# Shaping a minibinder for the copper chaperone PCu(A)C

The target is the copper chaperone PCu(A)C from Thalassotalea euphylliae.

Target sequence: MKLFVQLITAVTLFTASFHSVAKSAEIVVEDAYVREVIPGNSVTSAYMTITNQGGQAIKLVAAKSDDIPLIEIHEHTMHDGMMKMGQVAFVEIDANAQVKLQPMGLHLMMFDLEQPLAAGQQIAVTLVFDNNTSLDVNLPVRSIKTMKKQAKHHHH

Starting binder: DEEEELEELMEEMREVAKFNKEKIIKFLEKNKPGDTKELKTKSGATVEVKKISDDTASLKLTKGDKELKFEVDRGAIYLLDDILDALQ

Predicted complex (target, then binder):
Amino acid sequence: MKLFVQLITAVTLFTASFHSVAKSAEIVVEDAYVREVIPGNSVTSAYMTITNQGGQAIKLVAAKSDDIPLIEIHEHTMHDGMMKMGQVAFVEIDANAQVKLQPMGLHLMMFDLEQPLAAGQQIAVTLVFDNNTSLDVNLPVRSIKTMKKQAKHHHH
Amino acid sequence: DEEEELEELMEEMREVAKFNKEKIIKFLEKNKPGDTKELKTKSGATVEVKKISDDTASLKLTKGDKELKFEVDRGAIYLLDDILDALQ
């Protein structure tokens, strides 16, 4: 009787849903999305949280997609009072640590888009790591208007 | 407040990149490393575009005694307005 009650409780807690979650044995991706691209624009960005549950550091070295001709890892850094915006070779994720790819900081840049990306679409991206593993992630496209409103509310 | 001032300077830089995209692209394509071009914002801030190399440029926004400086590499140089718009 106690085991059955504990099992029901565990199942109930486990039904929490995570949008845009992808997982390999030791790598979890959460909160992933791509910015909407309106007609006339050919560049966008993607964001996510990457958690390394493994005992060794890993490096994200590339991202690929059949829908996106060119994906680069970029970073916004401060160096001698100057912001540098540019490509980096990798993102290092320490053992049992996480890294956020976010609008200010590390992120994915997506170039040479031939088609608009509308809110609600799903974009398949393959993340490539330095240990020759890869992880497939489905990224929902999010509206530009929602992102702008959130930034404005935070400012006020 | 420094954070609030930075966000205002970022918004002015986004406006310059948005409304001057073709001028900036033509300048970087037709000129040599070391060459500069000056742009103005609606608020009277000055933006200096400098070609650093065939693959790198800098943008420096100056408003009064405050400045915001960007260095943009090859992956970003020709899509600057879209990239700044993507980085909120």

All structures and changes in binding described here are computed predictions, unconfirmed by measurement.

## The binder's fourth strand and second helix

Does the binder mutation Phe70→Leu improve, impair or maintain binding? It is predicted to impair it. Phe70, on the fourth strand, rests against the target's Met83 and Met85, while the leucine candidate has no reliable bound arrangement. A broad aromatic ring probably covers these flexible methionines better.

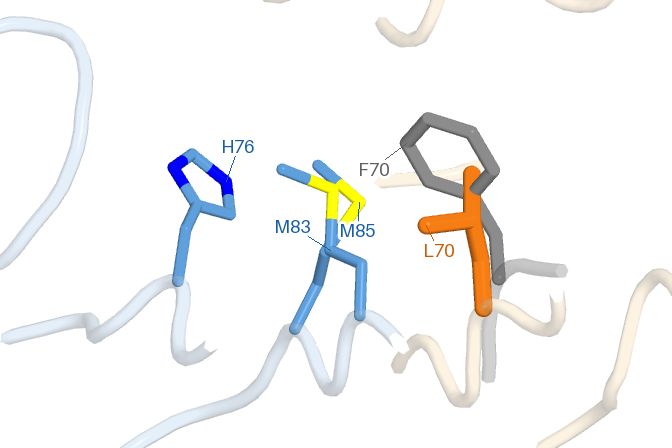
Phe70→Leu beside target His76, Met83 and Met85, with the old side chain gray, the new one orange and target residues blue. In every panel, a dashed line is a polar contact in that particular model; the text follows the consensus of the predictions, so the two can differ.

With Glu4→Ala, Asp82→Pro and Asp85→Asn, does the binder hold on as well as before? No, its predicted hold is weaker. In the parent, Asp82 touches target Val43, Asp85's backbone hydrogen-bonds to target Arg35, and Glu4 makes no lasting contact. The candidate cannot be placed with confidence; proline may disturb the second helix.

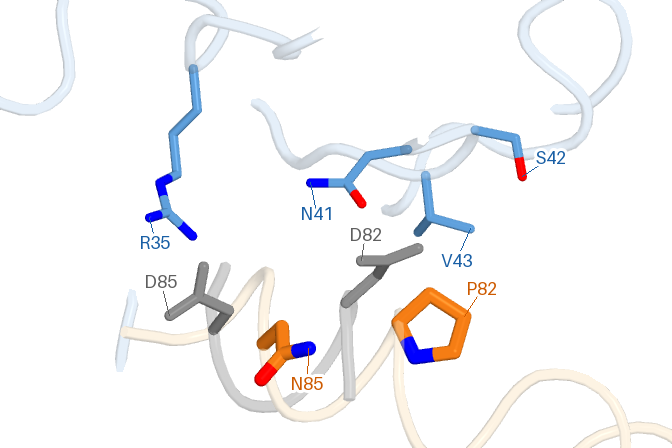
Asp82→Pro and Asp85→Asn near target Arg35, Asn41, Ser42 and Val43.

Tighter or looser binding after Val49→Leu, Leu59→Ile and Phe70→Met? Looser, by prediction, with no dependable complex. Of the original three, only Phe70 steadily contacts the target. Losing its ring is again plausible as the cause, though the other mutations may contribute.

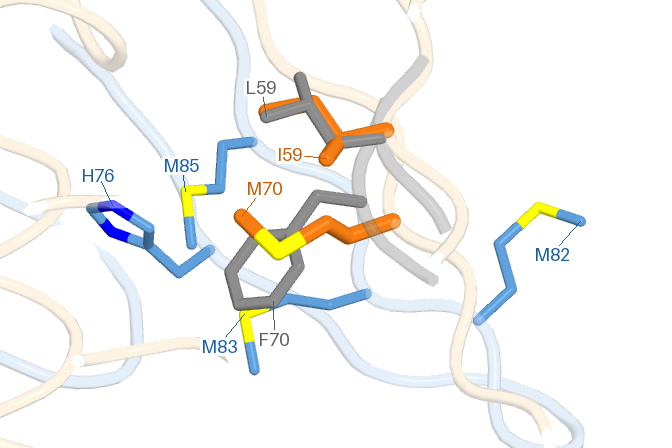
Phe70→Met and Leu59→Ile with target His76, Met82, Met83 and Met85.

Do Leu6→Phe, Asp73→His and Leu87→Lys cost any binding? Yes, predicted binding falls. The parent's Asp73 hydrogen-bonds to the target backbone at Met85 and Gln87, Leu87 leans on target His107, and Leu6 has no steady partner. The candidate's placement is too uncertain to show which mutation matters.

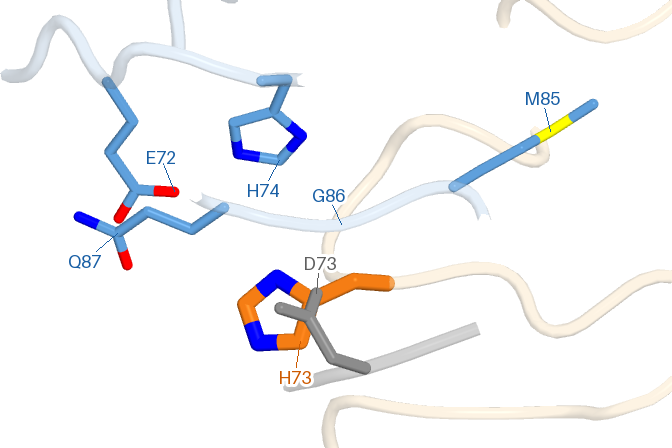
Asp73→His near target Glu72, His74, Met85, Gly86 and Gln87.

Are Lys18→Arg and Leu79→Gly bad news for binding? No, the prediction is very good news, and this candidate becomes the parent. Binder position 18 has no steady contact either way. Leu79 presses on target Val43 and Phe111, whereas glycine only grazes them and Met109. The binder shifts: its Tyr78 reaches target Phe111, and its Asp82 gains a salt bridge to target Arg35 and contact with Thr44. Removing bulk may let the helix seat better, although neither mutation is tested alone.

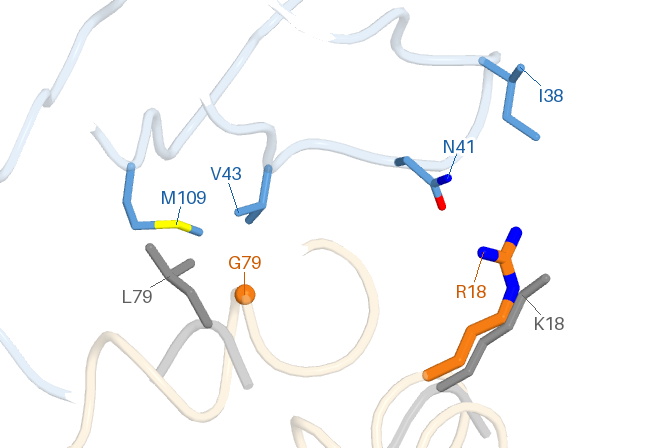
Leu79→Gly and Lys18→Arg, with the earlier binder overlaid on the candidate's pose, beside target Ile38, Asn41, Val43 and Met109.

## The second helix and the tail

Should Ile83→Val with Gln88→Phe improve, impair or maintain binding? The pair is expected to impair it greatly. Binder Ile83 sits against target His107 and Met109; valine keeps both and adds Met85 and Pro103. Binder residue 88 only brushes the target in either form. These contacts do not explain the loss.

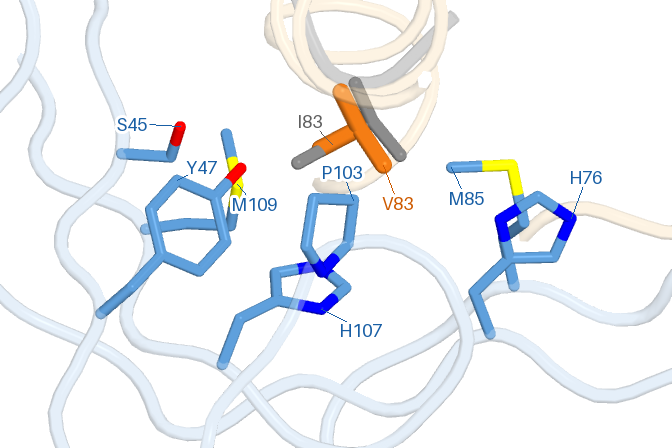
Ile83→Val among target Ser45, Tyr47, His76, Met85, Pro103, His107 and Met109.

Does the candidate with Ala76→Ser and Asp82→Tyr keep the parent's grip? No, its modelled grip is far weaker. Ser76 adds a hydrogen bond to target His74. Tyr82, however, trades aspartate's salt bridge to target Arg35 and hydrogen bonds to Ser45 for a backbone bond to Arg35 and contacts with Asn41. Binder Tyr78 also leaves target Phe111, and binder Ile83 leaves target His107, suggesting that the large ring unseats the helix.

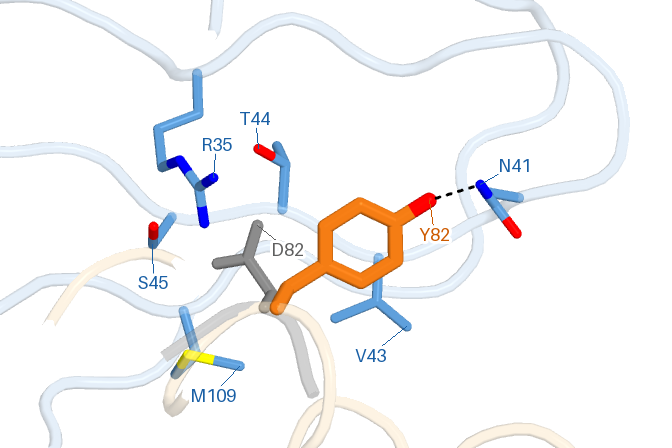
Asp82→Tyr with target Arg35, Asn41, Val43, Thr44, Ser45 and Met109.

Is binding tighter or looser after Gln88→Pro? It is computed to be looser. The binder's last residue loses its faint contact with target Lys148, and binder Asp85 loses a salt bridge to that lysine. Proline's constrained backbone may misalign the end of the helix.

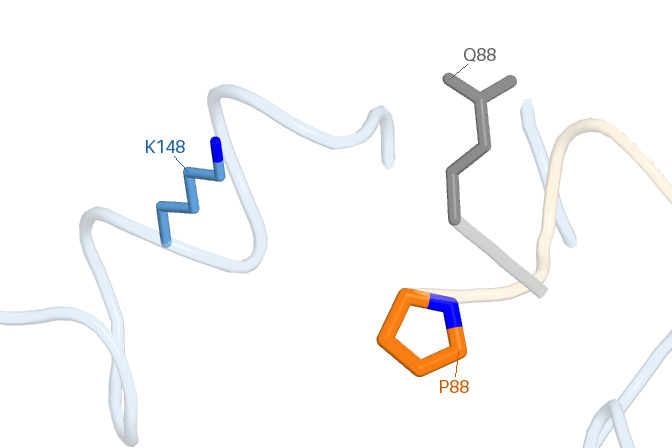
Gln88→Pro beside target Lys148.

Does Tyr78→Lys cost anything in binding? No, it brings a predicted gain and is carried forward. Both side chains lie against target Phe111, which lysine can do with its long hydrocarbon stem. Its charge might also interact favorably with the ring, but the contacts leave the reason open.

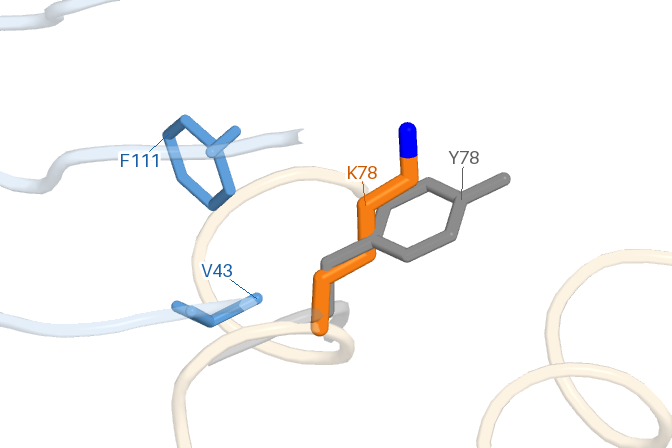
Tyr78→Lys near target Val43 and Phe111.

Would Lys78→Ala with Leu80→Val be bad news? Yes, predicted binding drops sharply, and no convincing complex emerges. The parent's Lys78 covers target Phe111, and its Leu80 meets target Met85. Both replacements are shorter, so either may fail to reach its partner.

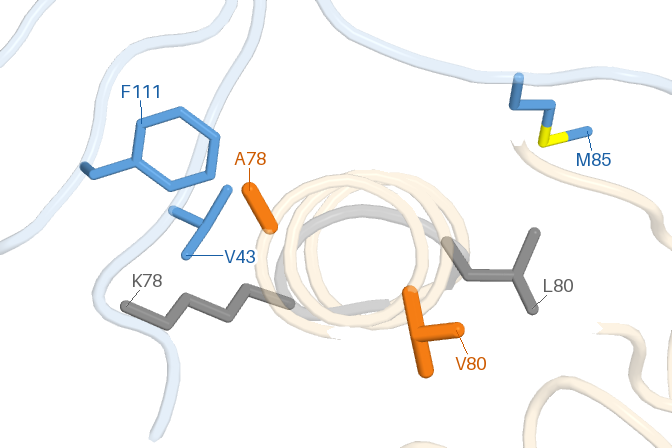
Lys78→Ala and Leu80→Val overlaid on the parent's pose, with target Val43, Met85 and Phe111.

Are Gly75→Ala, Asp85→Val and Gln88→Met likely to improve, impair or maintain binding? They are predicted to impair it severely, leaving the binder's position uncertain. Valine cannot keep Asp85's salt bridge to target Arg35. Gly75 skims target Glu72, His74 and Phe111, where even a methyl group might crowd, while Gln88 only brushes target Lys149. The three effects cannot be separated.

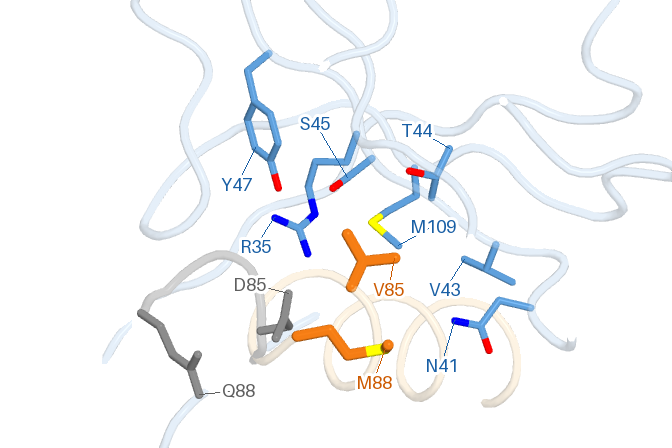
Asp85→Val and Gln88→Met overlaid on the parent's pose, with target Arg35, Asn41, Val43, Thr44, Ser45, Tyr47 and Met109.

## Both helices and the paired strand

Does the Glu7→Leu candidate still hold the target as well? Yes, about as well in the prediction, and the parent stays. Neither side chain at this first-helix position steadily touches the target, which probably explains the indifference.

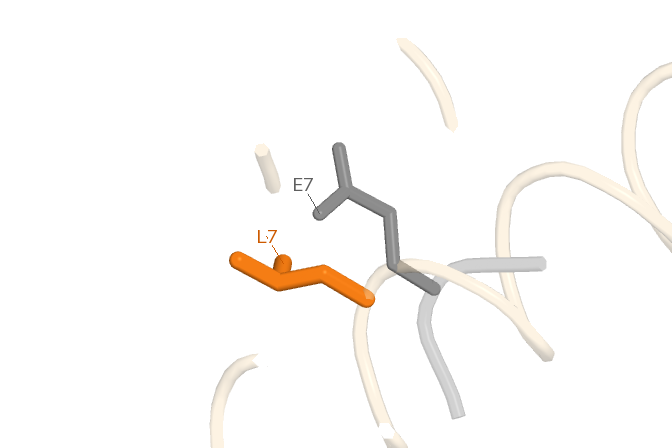
Glu7→Leu, with no target residue close enough to draw.

Tighter or looser with Asp82→Ser and Ile83→Arg? Much looser, as modelled. Ser82 contacts target Val43 but gives up aspartate's links to Arg35, Thr44 and Ser45. Arg83 hydrogen-bonds to target His74 and His107, yet brings a charge against Met85 and Met109. Burying that charge may cost more than the bonds repay, though either mutation could be responsible.

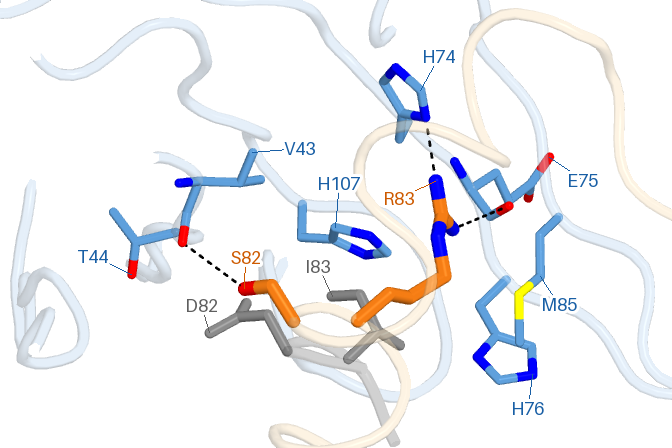
Ile83→Arg and Asp82→Ser with target Val43, Thr44, His74, Glu75, His76, Met85 and His107.

Is there a cost to Val72→Pro? Yes, a large predicted loss, with no trustworthy bound structure. Binder Val72 touches target Met85, and its neighbors Glu71 and Asp73 pair with that residue's backbone. Proline lacks an amide hydrogen and fits strands poorly, so it probably distorts this pairing.

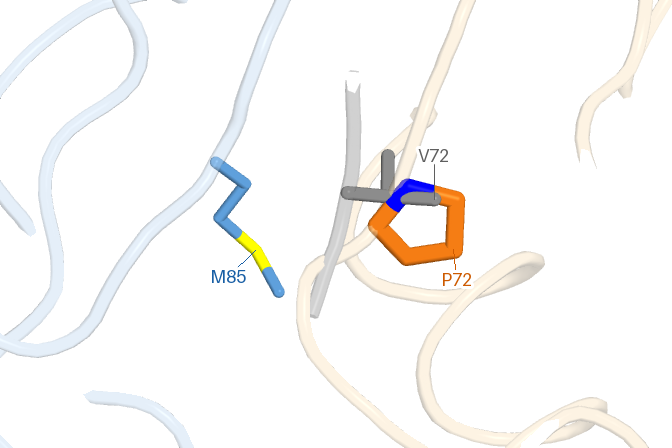
Val72→Pro beside target Met85.

Do Asp1→Ser, Met10→Leu and Asp82→Val spell bad news? No, predicted binding improves, and all three enter the parent. Binder residue 1 has no steady contact, and residue 10 stays against target Met83. Val82 gives up aspartate's salt bridge and hydrogen bonds but nestles against target Val43 and Thr44, while binder Ile83 loses target His107. A compact nonpolar fit may outweigh the lost bonds, although Leu10 could also supply the gain.

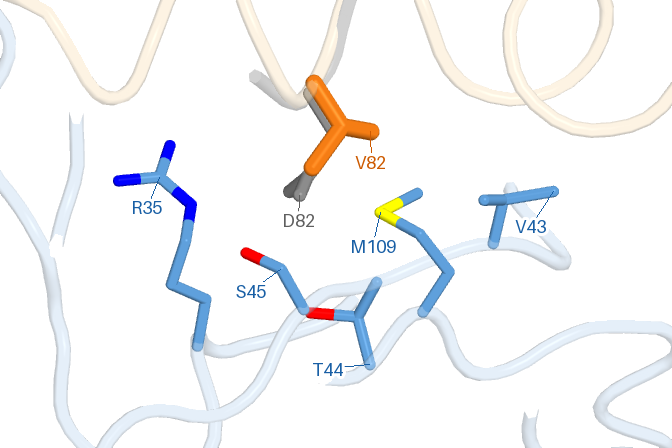
Asp82→Val with target Arg35, Val43, Thr44, Ser45 and Met109.

Will Phe70→Tyr and Ile83→Arg improve, impair or maintain binding? They are expected to impair it. Tyr70 keeps both target methionines and adds a hydrogen bond to His76. Arg83 bonds to target His74 but again puts a charge where isoleucine meets Met85 and Met109. Binder Leu68 and Leu84 gain methionine contacts, while binder Asp85 loses its salt bridge to target Arg35. The charge or the lost bridge may outweigh the additions.

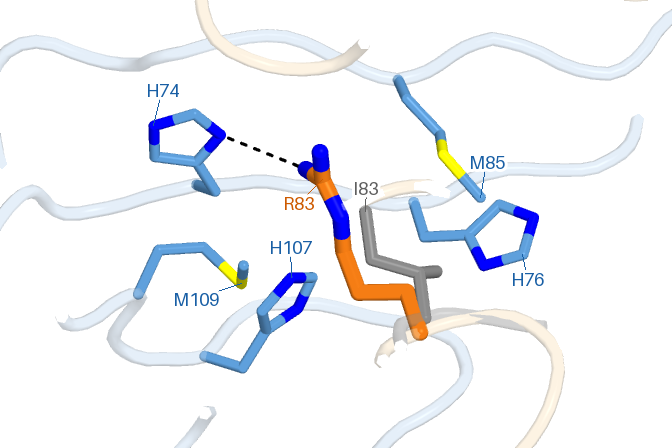
Ile83→Arg among target His74, His76, Met85, His107 and Met109.

With Lys69→Glu, Phe70→Asn and Leu80→Phe, does the binder hold on as well as its parent? No, its computed hold weakens. Glu69 adds a backbone bond to target Gly81 and Phe80 keeps target Met85, but Asn70 reaches only Met83 of the two target methionines. Binder Leu68 and Leu84 again gain contacts, and Asp85 again loses its bridge. A small polar residue at 70 probably suits this greasy surface poorly, though it is not tested alone.

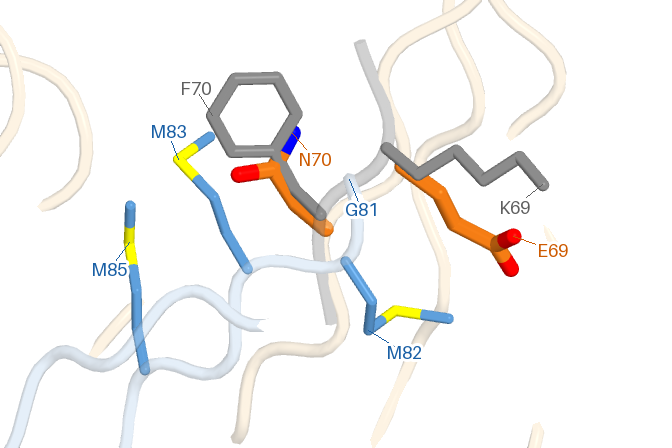
Lys69→Glu and Phe70→Asn with target Gly81, Met82, Met83 and Met85.

## The whole interface

The best design carries Asp1→Ser, Met10→Leu, Lys18→Arg, Tyr78→Lys, Leu79→Gly and Asp82→Val. It has a confidently modelled interface and is predicted to bind far better than the start.

Final binder: SEEEELEELLEEMREVARFNKEKIIKFLEKNKPGDTKELKTKSGATVEVKKISDDTASLKLTKGDKELKFEVDRGAIKGLDVILDALQ

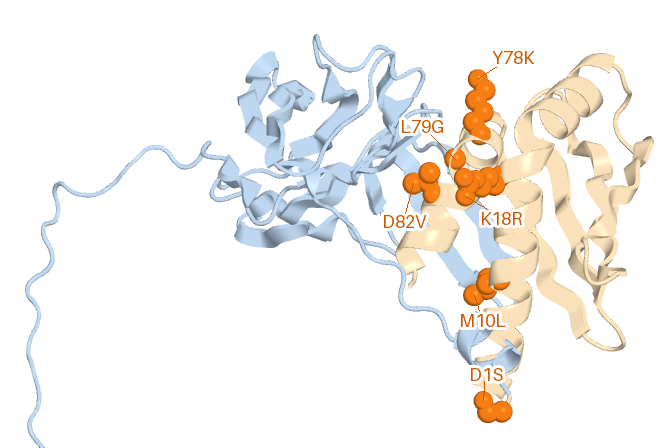
The final complex, with the target pale blue, the binder pale orange and side chains that differ from the start as orange spheres.

The predictions favor an unbroken strand at binder positions 69 to 73, paired with the backbone of target Met83 and Met85. Nonpolar binder side chains surround those methionines: Leu10, Phe70, Val72, Ala76, Leu80 and Ile83. Every candidate replacing Phe70 or Ile83 fares worse, though only Phe70 is tested alone.

Along the second helix, they favor lysine at 78 against target Phe111 and, on evidence from combined mutations, glycine at 79, valine at 82 against target Val43 and Thr44, and aspartate at 85 facing target Arg35 and Lys148. They argue against proline at binder positions 72 and 88 and, less directly, against bulk at 79, proline or tyrosine at 82, and arginine at 83. Extra hydrogen bonds to the target's histidines are no assurance of better predicted binding.